The starting design is a 119-residue nanobody modelled against the sporulation protein YabP from Bacillaceae, and it meets the target with all three CDR loops and part of its framework.

Target sequence: MQFDANGYKNERDRERDHELKLVNRRRMELTGVKDVDSFDTEEFLLQTTLGYLVVRGENLHMKNLNVEEGLLTIQGKIEAFSYIDDHQGNKGKGFLSKIFK

Starting nanobody: QVQLVESGGGLVQAGGSLRLSCAASGITIRSYAMGWYRQAPGKERELVAGIIGLLGTTYYADSVKGRFTISRDNAKNTVYLQMNSLKPEDTAVYYCAARRGRFSPPEYWGQGTQVTVSS

Folding the sequences together gives this model.
């Protein structure tokens, strides 16, 4: 955790860098993870500081989750991962339309 | 085999309260986005409230915000909807649903429980 020169820490903590390191397609190490919205052995849906991330694979398991530090490791066979971008702009739409549609 | 079983519906006077329960089996609710939906006769089904993520972030339709509270008990594998200050327009069949994946429709639905609010 770092403070900027003006003492603002909370927004910088919430805007942590999001990094994704894929090791041998068997381990994915992530930073900037805000929450794990859903998961099973074939799919993870993650909230990150840069948006939603879907990770698909086989025998996926969550490892080393640290929500305060925004850290997550997923182990298993990683087949694909995709960020969910808002191509049309989601101006004025509530979070419910994005999650529970 | 997955089952979602709603209970707690009934007849209540306007201004009253009810607590709905959704007992899940065959899934672990902690790993799903759980939601309450409702459908009044002749109307489209609408989302009422949702709870998602390991942190348990909650979301509400504008029409129920401040009056309804969604919660869950992961140990009992049960989701709740506390409904306060009920209005006749809250009359509907209430459904519990579980969602996997952001772009998929809800994967599992309960049978529904009737809530009737008399004026």
């Amino acid at each position: 955790m770092q403070f900027d020169a003006n003492g603002y820490k909370n927004e910088r903590d919430r805007e942590r860098d999001h990094e994704l390191k894929l090791v041998n397609r068997r381990r994915m190490e992530l930073t900037g993870v805000k929450d794990v919205d859903s998961f099973d052995t074939e799919e993870f849906l993650l909230q990150t500081t840069l948006g939603y991330l879907v990770v698909r694979g086989e025998n996926l398991h969550m490892k080393n989750l640290n929500v305060e530090e925004g850290l997550l490791t997923i182990q298993g066979k990683i087949e694909a991962f995709s960020y969910i971008d808002d191509h049309q702009g989601n101006k004025g739409k509530g979070f419910l339309s994005k999650i529970f549609k | 085999q997955v089952q979602l079983v709603e209970s707690g519906g009934g007849l209540v006077q306007a201004g009253g309260s009810l607590r709905l329960s959704c007992a899940a089996s065959g899934i672990t609710i902690r790993s799903y986005a759980m939601g309450w939906y409702r459908q009044a006769p002749g109307k489209e089904r609408e989302l009422v409230a949702g709870i998602i993520g390991l942190l348990g972030t909650t979301y509400y339709a504008d029409s129920v915000k401040g009056r309804f509270t969604i919660s869950r008990d992961n140990a009992k594998n049960t989701v709740y909807l506390q409904m306060n200050s009920l209005k006749p327009e809250d009359t509907a069949v209430y459904y519990c649903a579980a969602r996997r994946g952001r772009f998929s429709p809800p994967e599992y639905w309960g049978q529904g429980t009737q809530v009737t609010v008399s004026s």

Numbering runs sequentially along each chain, without an antibody scheme. The nanobody's Ser31 (CDR1) and Leu54 (CDR2) pair their backbones with a target strand, at Phe39 and Val36 respectively. In CDR3, Arg100 forms a salt bridge with target Asp40, while Arg102 and Phe103 rest against target Ile84. The target's C-terminal Phe100 lies among the nanobody's Ala33, Leu47, Ile52, Tyr59 and Arg99.

All structures and effects here are computed, with each outcome decided by a prediction of the complex and none by experiment. Every mutant carries one swap in the nanobody and is compared with the parent, the best design up to that point.

The first mutant changes arginine 100 to aspartate in CDR3, and computed binding goes down. The arginine pairs with target Asp40, whereas the mutant cannot be placed on the target with confidence. Replacing an attractive charge with a repulsive one is the likely cause.

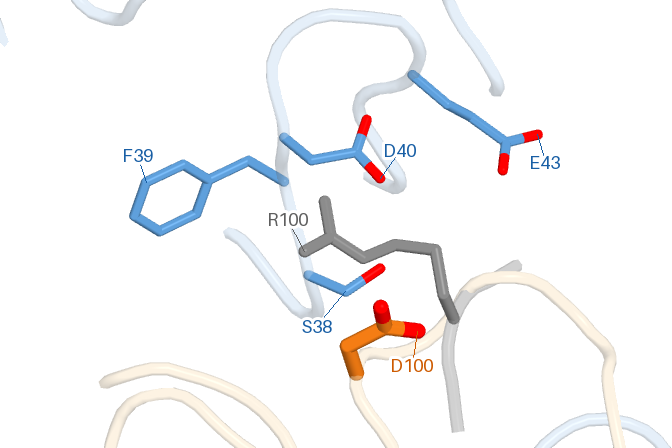
Arginine 100 to aspartate near target Asp40 and Glu43, with the old side chain gray, the new one orange and target residues blue. Each close-up shows one of several predicted models, with close polar atoms joined by dashes; the description keeps to bonds found in a majority of the models.

Swapping leucine 54 to arginine in CDR2 gives a predicted loss. The leucine lies against target Val36 and Met62, and its backbone hydrogen-bonds to Asp35 and Val36. No reliable binding mode emerges with arginine, whose long, charged side chain probably suits this nonpolar patch poorly.

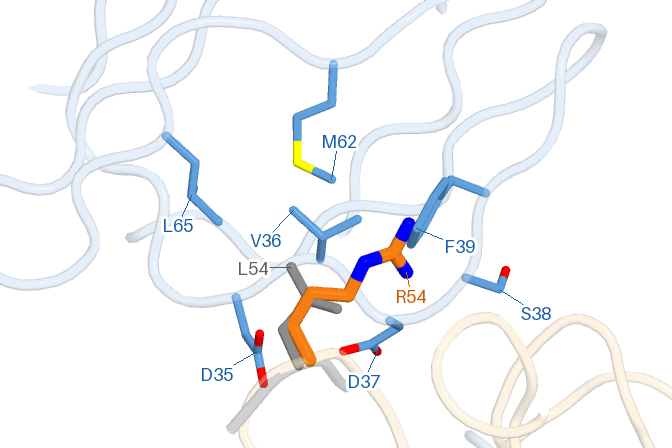
Leucine 54 to arginine, overlaid on the parent's pose, near target Val36, Met62 and Leu65.

With tyrosine 59 to arginine, also in CDR2, predicted affinity is about unchanged. The ring touches target Leu96 and Phe100; the arginine instead lies along Lys98, Ile99 and Phe100 and hydrogen-bonds to the Lys98 backbone. Elsewhere, the nanobody's Arg102 gains a salt bridge with target Asp37, but its Ala33 and Tyr37 lose hold of Phe100. These changes may cancel, and the parent is kept.

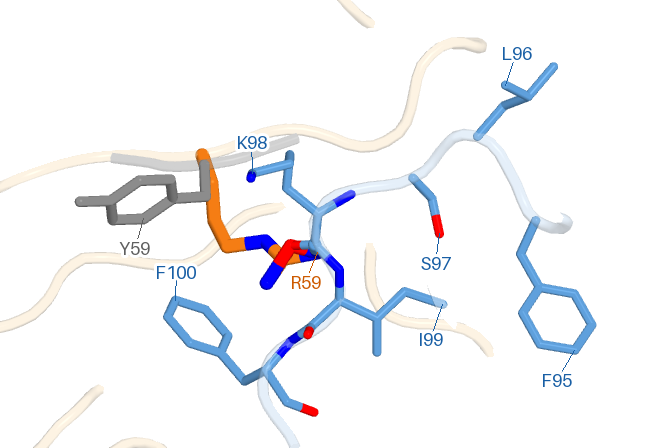
Tyrosine 59 to arginine beside target Leu96, Lys98, Ile99 and Phe100.

For arginine 99 to glutamine in CDR3, the predicted effect is positive. The arginine contacts the target's tail from Ile99 to Lys101, with hydrogen bonds to its backbone. Glutamine touches target Leu96 instead, and the nanobody settles differently. Its Ala33, Tyr37 and Leu47 release Phe100, while Gly101 bonds to target Ser38, Arg102 pairs with Asp37 and Phe103 meets Leu45. The benefit may come from this closer engagement of CDR3 with the target's strands. This mutant becomes the parent.

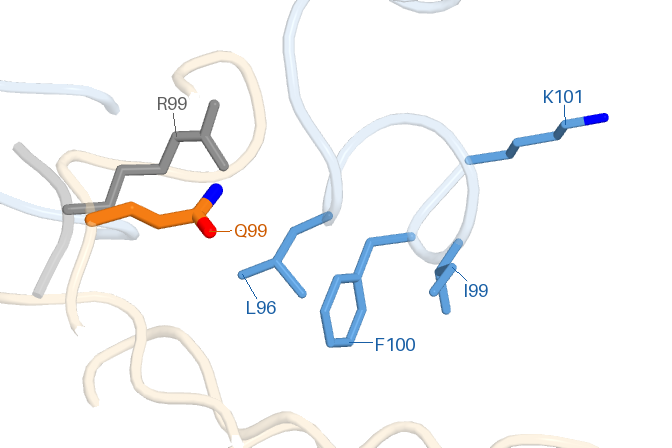
Arginine 99 to glutamine with target Leu96, Ile99, Phe100 and Lys101.

Changing tyrosine 32 to arginine in CDR1 brings a predicted gain. The tyrosine only grazes target Asp37, but arginine forms a salt bridge with Asp40 and a hydrogen bond to the Phe39 backbone. A long, positive hydrogen-bond donor suits this acidic strand, apparently enough to outweigh losing the bond from the nanobody's Gly101 to target Ser38. The swap is carried forward alongside Gln99.

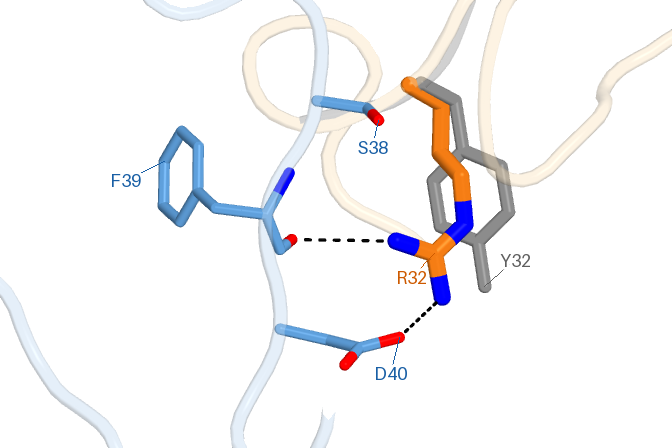
Tyrosine 32 to arginine beside target Ser38, Phe39 and Asp40.

Predicted affinity decreases on swapping leucine 55 to alanine in CDR2. The backbone hydrogen bond to target Asp35 survives, but the leucine's packing against Asp35 and Val67 is gone. The nanobody's Arg102 makes additional contact with target Asp37, which seems not to make up for the missing bulk.

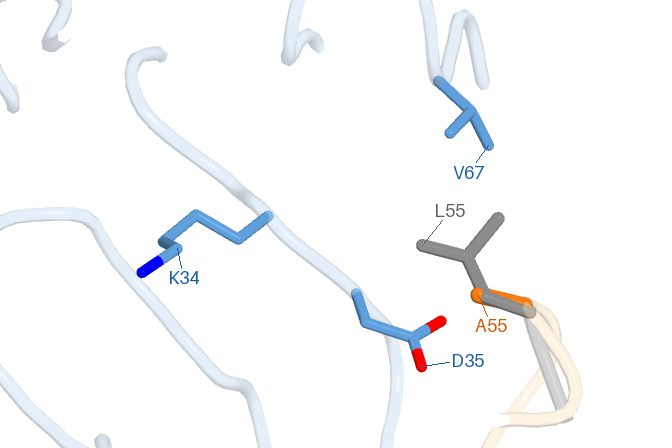
Leucine 55 to alanine near target Lys34, Asp35 and Val67.

Glycine 53 to serine, in the same loop, produces a large predicted loss. The glycine sits lightly against target Asp35, Val36 and Asp37, and serine adds a hydrogen bond to Asp35, so the contacts do not explain the result. The loop may need glycine's small size or backbone freedom to lie along the strand.

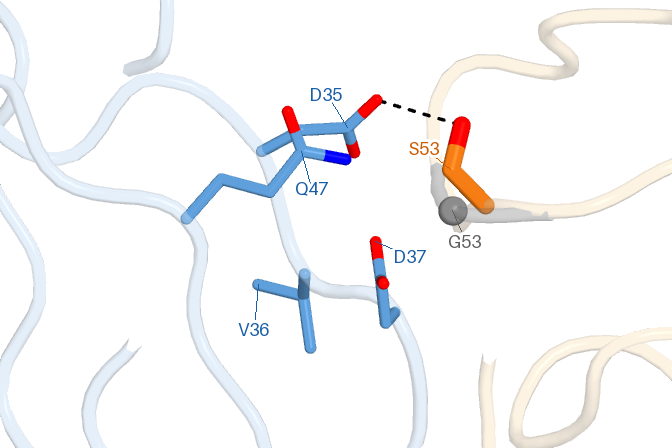
Glycine 53 to serine beside target Asp35, Val36 and Asp37.

In the mutant taking arginine 32 to phenylalanine, computed binding goes down. The links to target Phe39 and Asp40 disappear, and the ring merely brushes Asp37 and Ser38, although the nanobody's Gly101 regains its bond to Ser38. Both aromatic residues fare worse here than arginine, suggesting that charge and hydrogen bonding count for more than bulk.

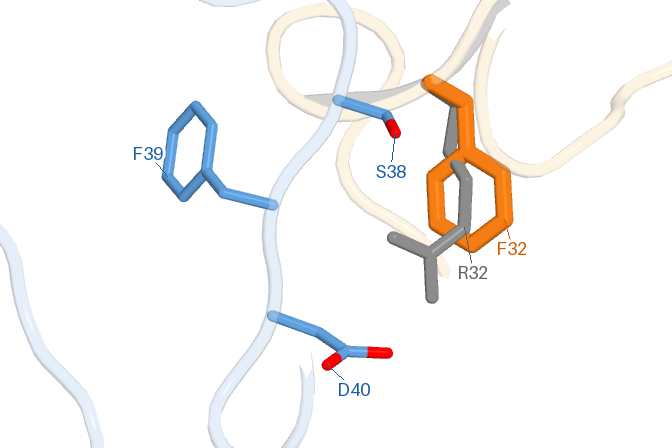
Arginine 32 to phenylalanine beside target Ser38, Phe39 and Asp40.

The predicted effect of serine 31 to leucine in CDR1 is strongly negative. Serine lies against target Phe39 and pairs with it backbone to backbone, while the mutant has no dependable placement. A larger side chain plausibly keeps the backbones from approaching closely enough.

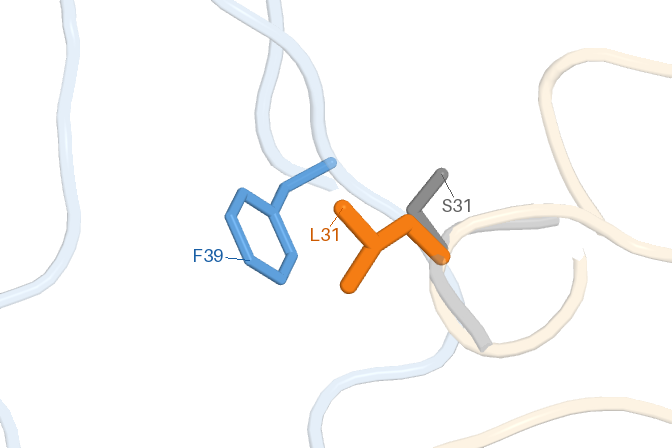
Serine 31 to leucine next to target Phe39.

Swapping leucine 55 to glutamate results in a predicted loss. Unlike alanine, glutamate preserves the packing against target Asp35 and Val67 as well as the backbone bond, but it puts a negative charge close to Asp35. Together, the two mutants suggest that this position needs bulk without acidity.

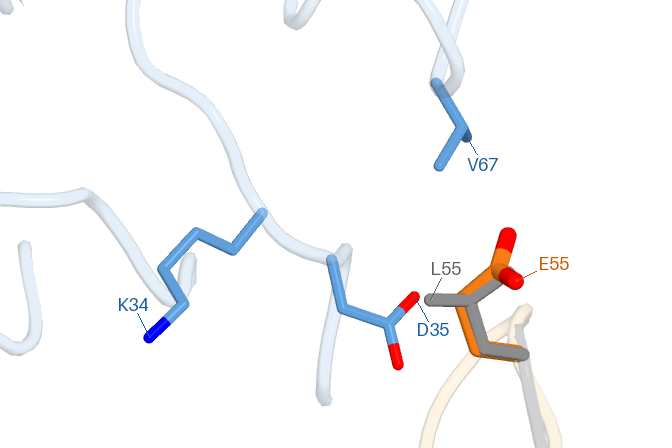
Leucine 55 to glutamate near target Lys34, Asp35 and Val67.

With isoleucine 52 to lysine in CDR2, predicted affinity increases. Isoleucine simply rests against target Asp37. Lysine keeps that contact, adds a salt bridge to it, hydrogen-bonds to the target's Tyr52 and touches its Phe100. Meanwhile, the nanobody's Arg102 switches its salt bridge from target Asp37 to Asp86. Lysine probably fits because its carbon chain packs while its tip complements the acid. This mutant is the new parent.

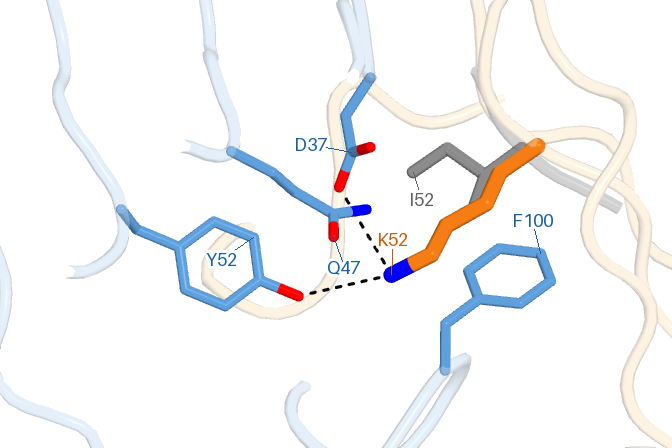
Isoleucine 52 to lysine among target Asp37, Gln47, Tyr52 and Phe100.

Glycine 50 to serine in CDR2 has a negative predicted effect. Glycine makes faint contact with target Phe100; serine makes no consistent contact, and the nanobody moves on the target. Even a small side chain may disturb the fit here, though the contacts show no clear cause.

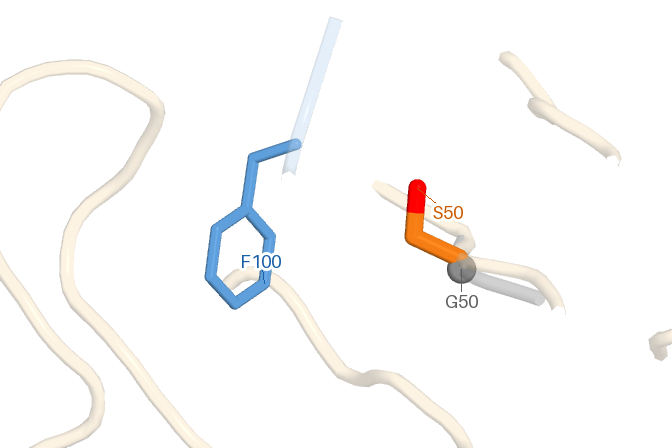
Glycine 50 to serine near target Phe100.

Computed binding holds level for arginine 30 to threonine in CDR1. Either residue only skims target Phe39, so the charge appears to contribute little at this position. The parent retains arginine.

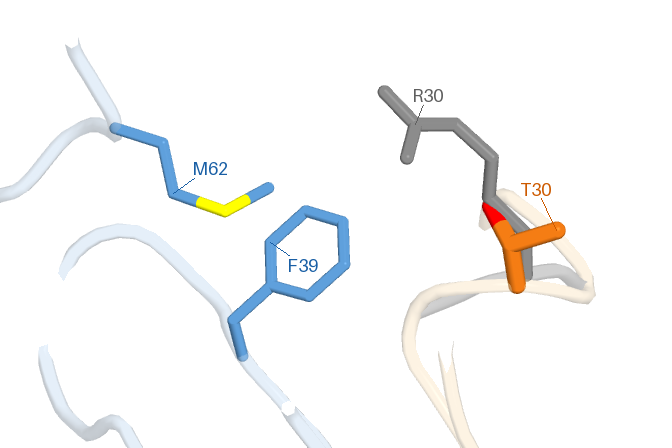
Arginine 30 to threonine near target Phe39 and Met62.

Shortening leucine 54 to valine makes computed binding go down. In this parent, leucine contacts target Val36, Met62 and Leu65. Valine maintains the backbone hydrogen bonds and still meets Val36 and Leu65, but falls short of Met62. Taken with the arginine mutant, this points to a need for both nonpolar character and sufficient reach.

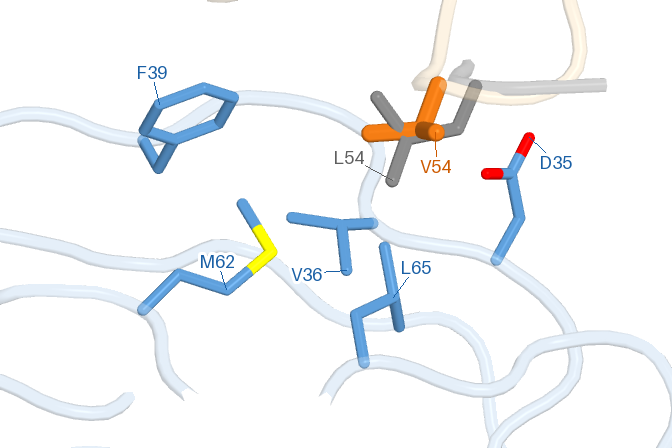
Leucine 54 to valine against target Val36, Met62 and Leu65.

Arginine 102 to histidine in CDR3 leaves predicted affinity much the same. Histidine keeps the contact with target Tyr52 and adds one with Ser97, while giving up the salt bridge to Asp86. That bridge therefore seems dispensable, or else the new packing offsets it. The swap is not kept.

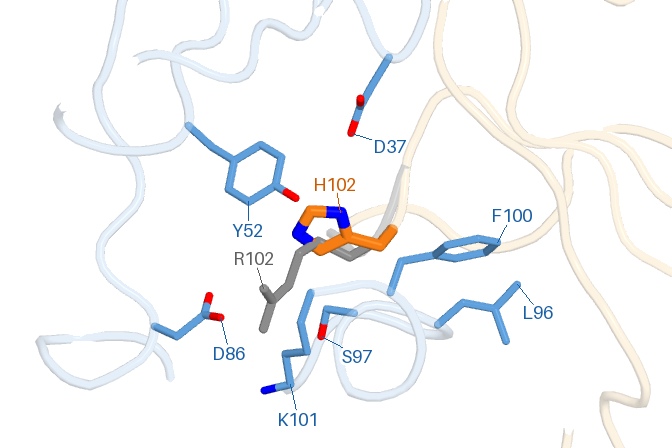
Arginine 102 to histidine near target Tyr52, Asp86 and Ser97.

For proline 106 to valine in CDR3, the predicted effect is neutral. Neither residue touches the target consistently, which would account for the indifference, and the parent stands.

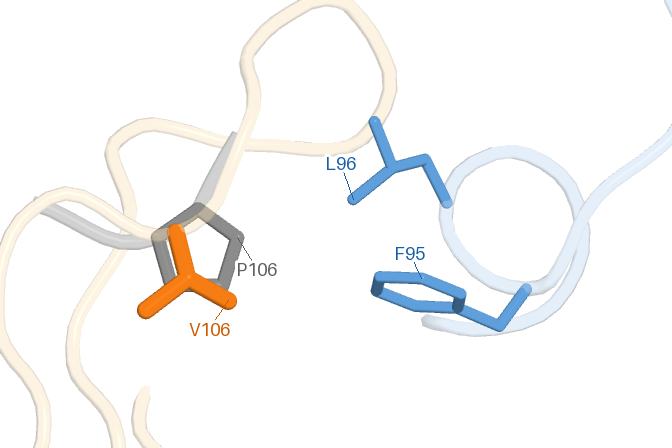
Proline 106 to valine, shown with target Phe95 and Leu96.

The best design overall combines tyrosine 32 to arginine, isoleucine 52 to lysine and arginine 99 to glutamine. Its predicted gain over the start is large, although the modelled interface is only moderately confident.

Final nanobody: QVQLVESGGGLVQAGGSLRLSCAASGITIRSRAMGWYRQAPGKERELVAGIKGLLGTTYYADSVKGRFTISRDNAKNTVYLQMNSLKPEDTAVYYCAAQRGRFSPPEYWGQGTQVTVSS

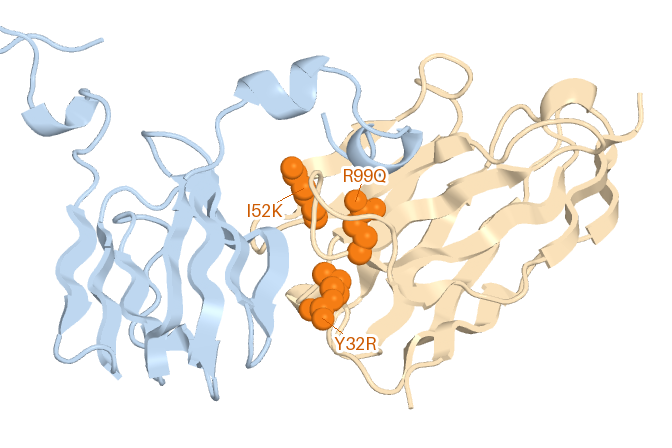
The whole final complex, with the target pale blue, the nanobody pale orange and side chains that differ from the start as orange spheres.

The predictions favor a binder that follows the target's acidic strand from Asp35 to Asp40, anchored by backbone hydrogen bonds from its own Ser31, Leu54 and Leu55. Positive side chains belong where they reach the acids: lysine at binder position 52 for target Asp37, arginine at 32 for Asp40, and arginine at 100 for Asp40 and Glu43. Leucine at 54 covers target Val36, Met62 and Leu65, and leucine at 55 reaches Val67. The binder's Phe103 adds nonpolar contact with target Leu45, Tyr52 and Ile84, though no swap tests it.

Positive charge is not favored everywhere, since glutamine is preferred to arginine at binder position 99, and positions 30, 59, 102 and 106 are indifferent to the swaps tried. The predictions argue against acids at 55 or 100, aromatic rings at 32, arginine at 54, and shortening either leucine. Above all, they favor keeping the binder's small residues small: Gly50, and especially Ser31 and Gly53.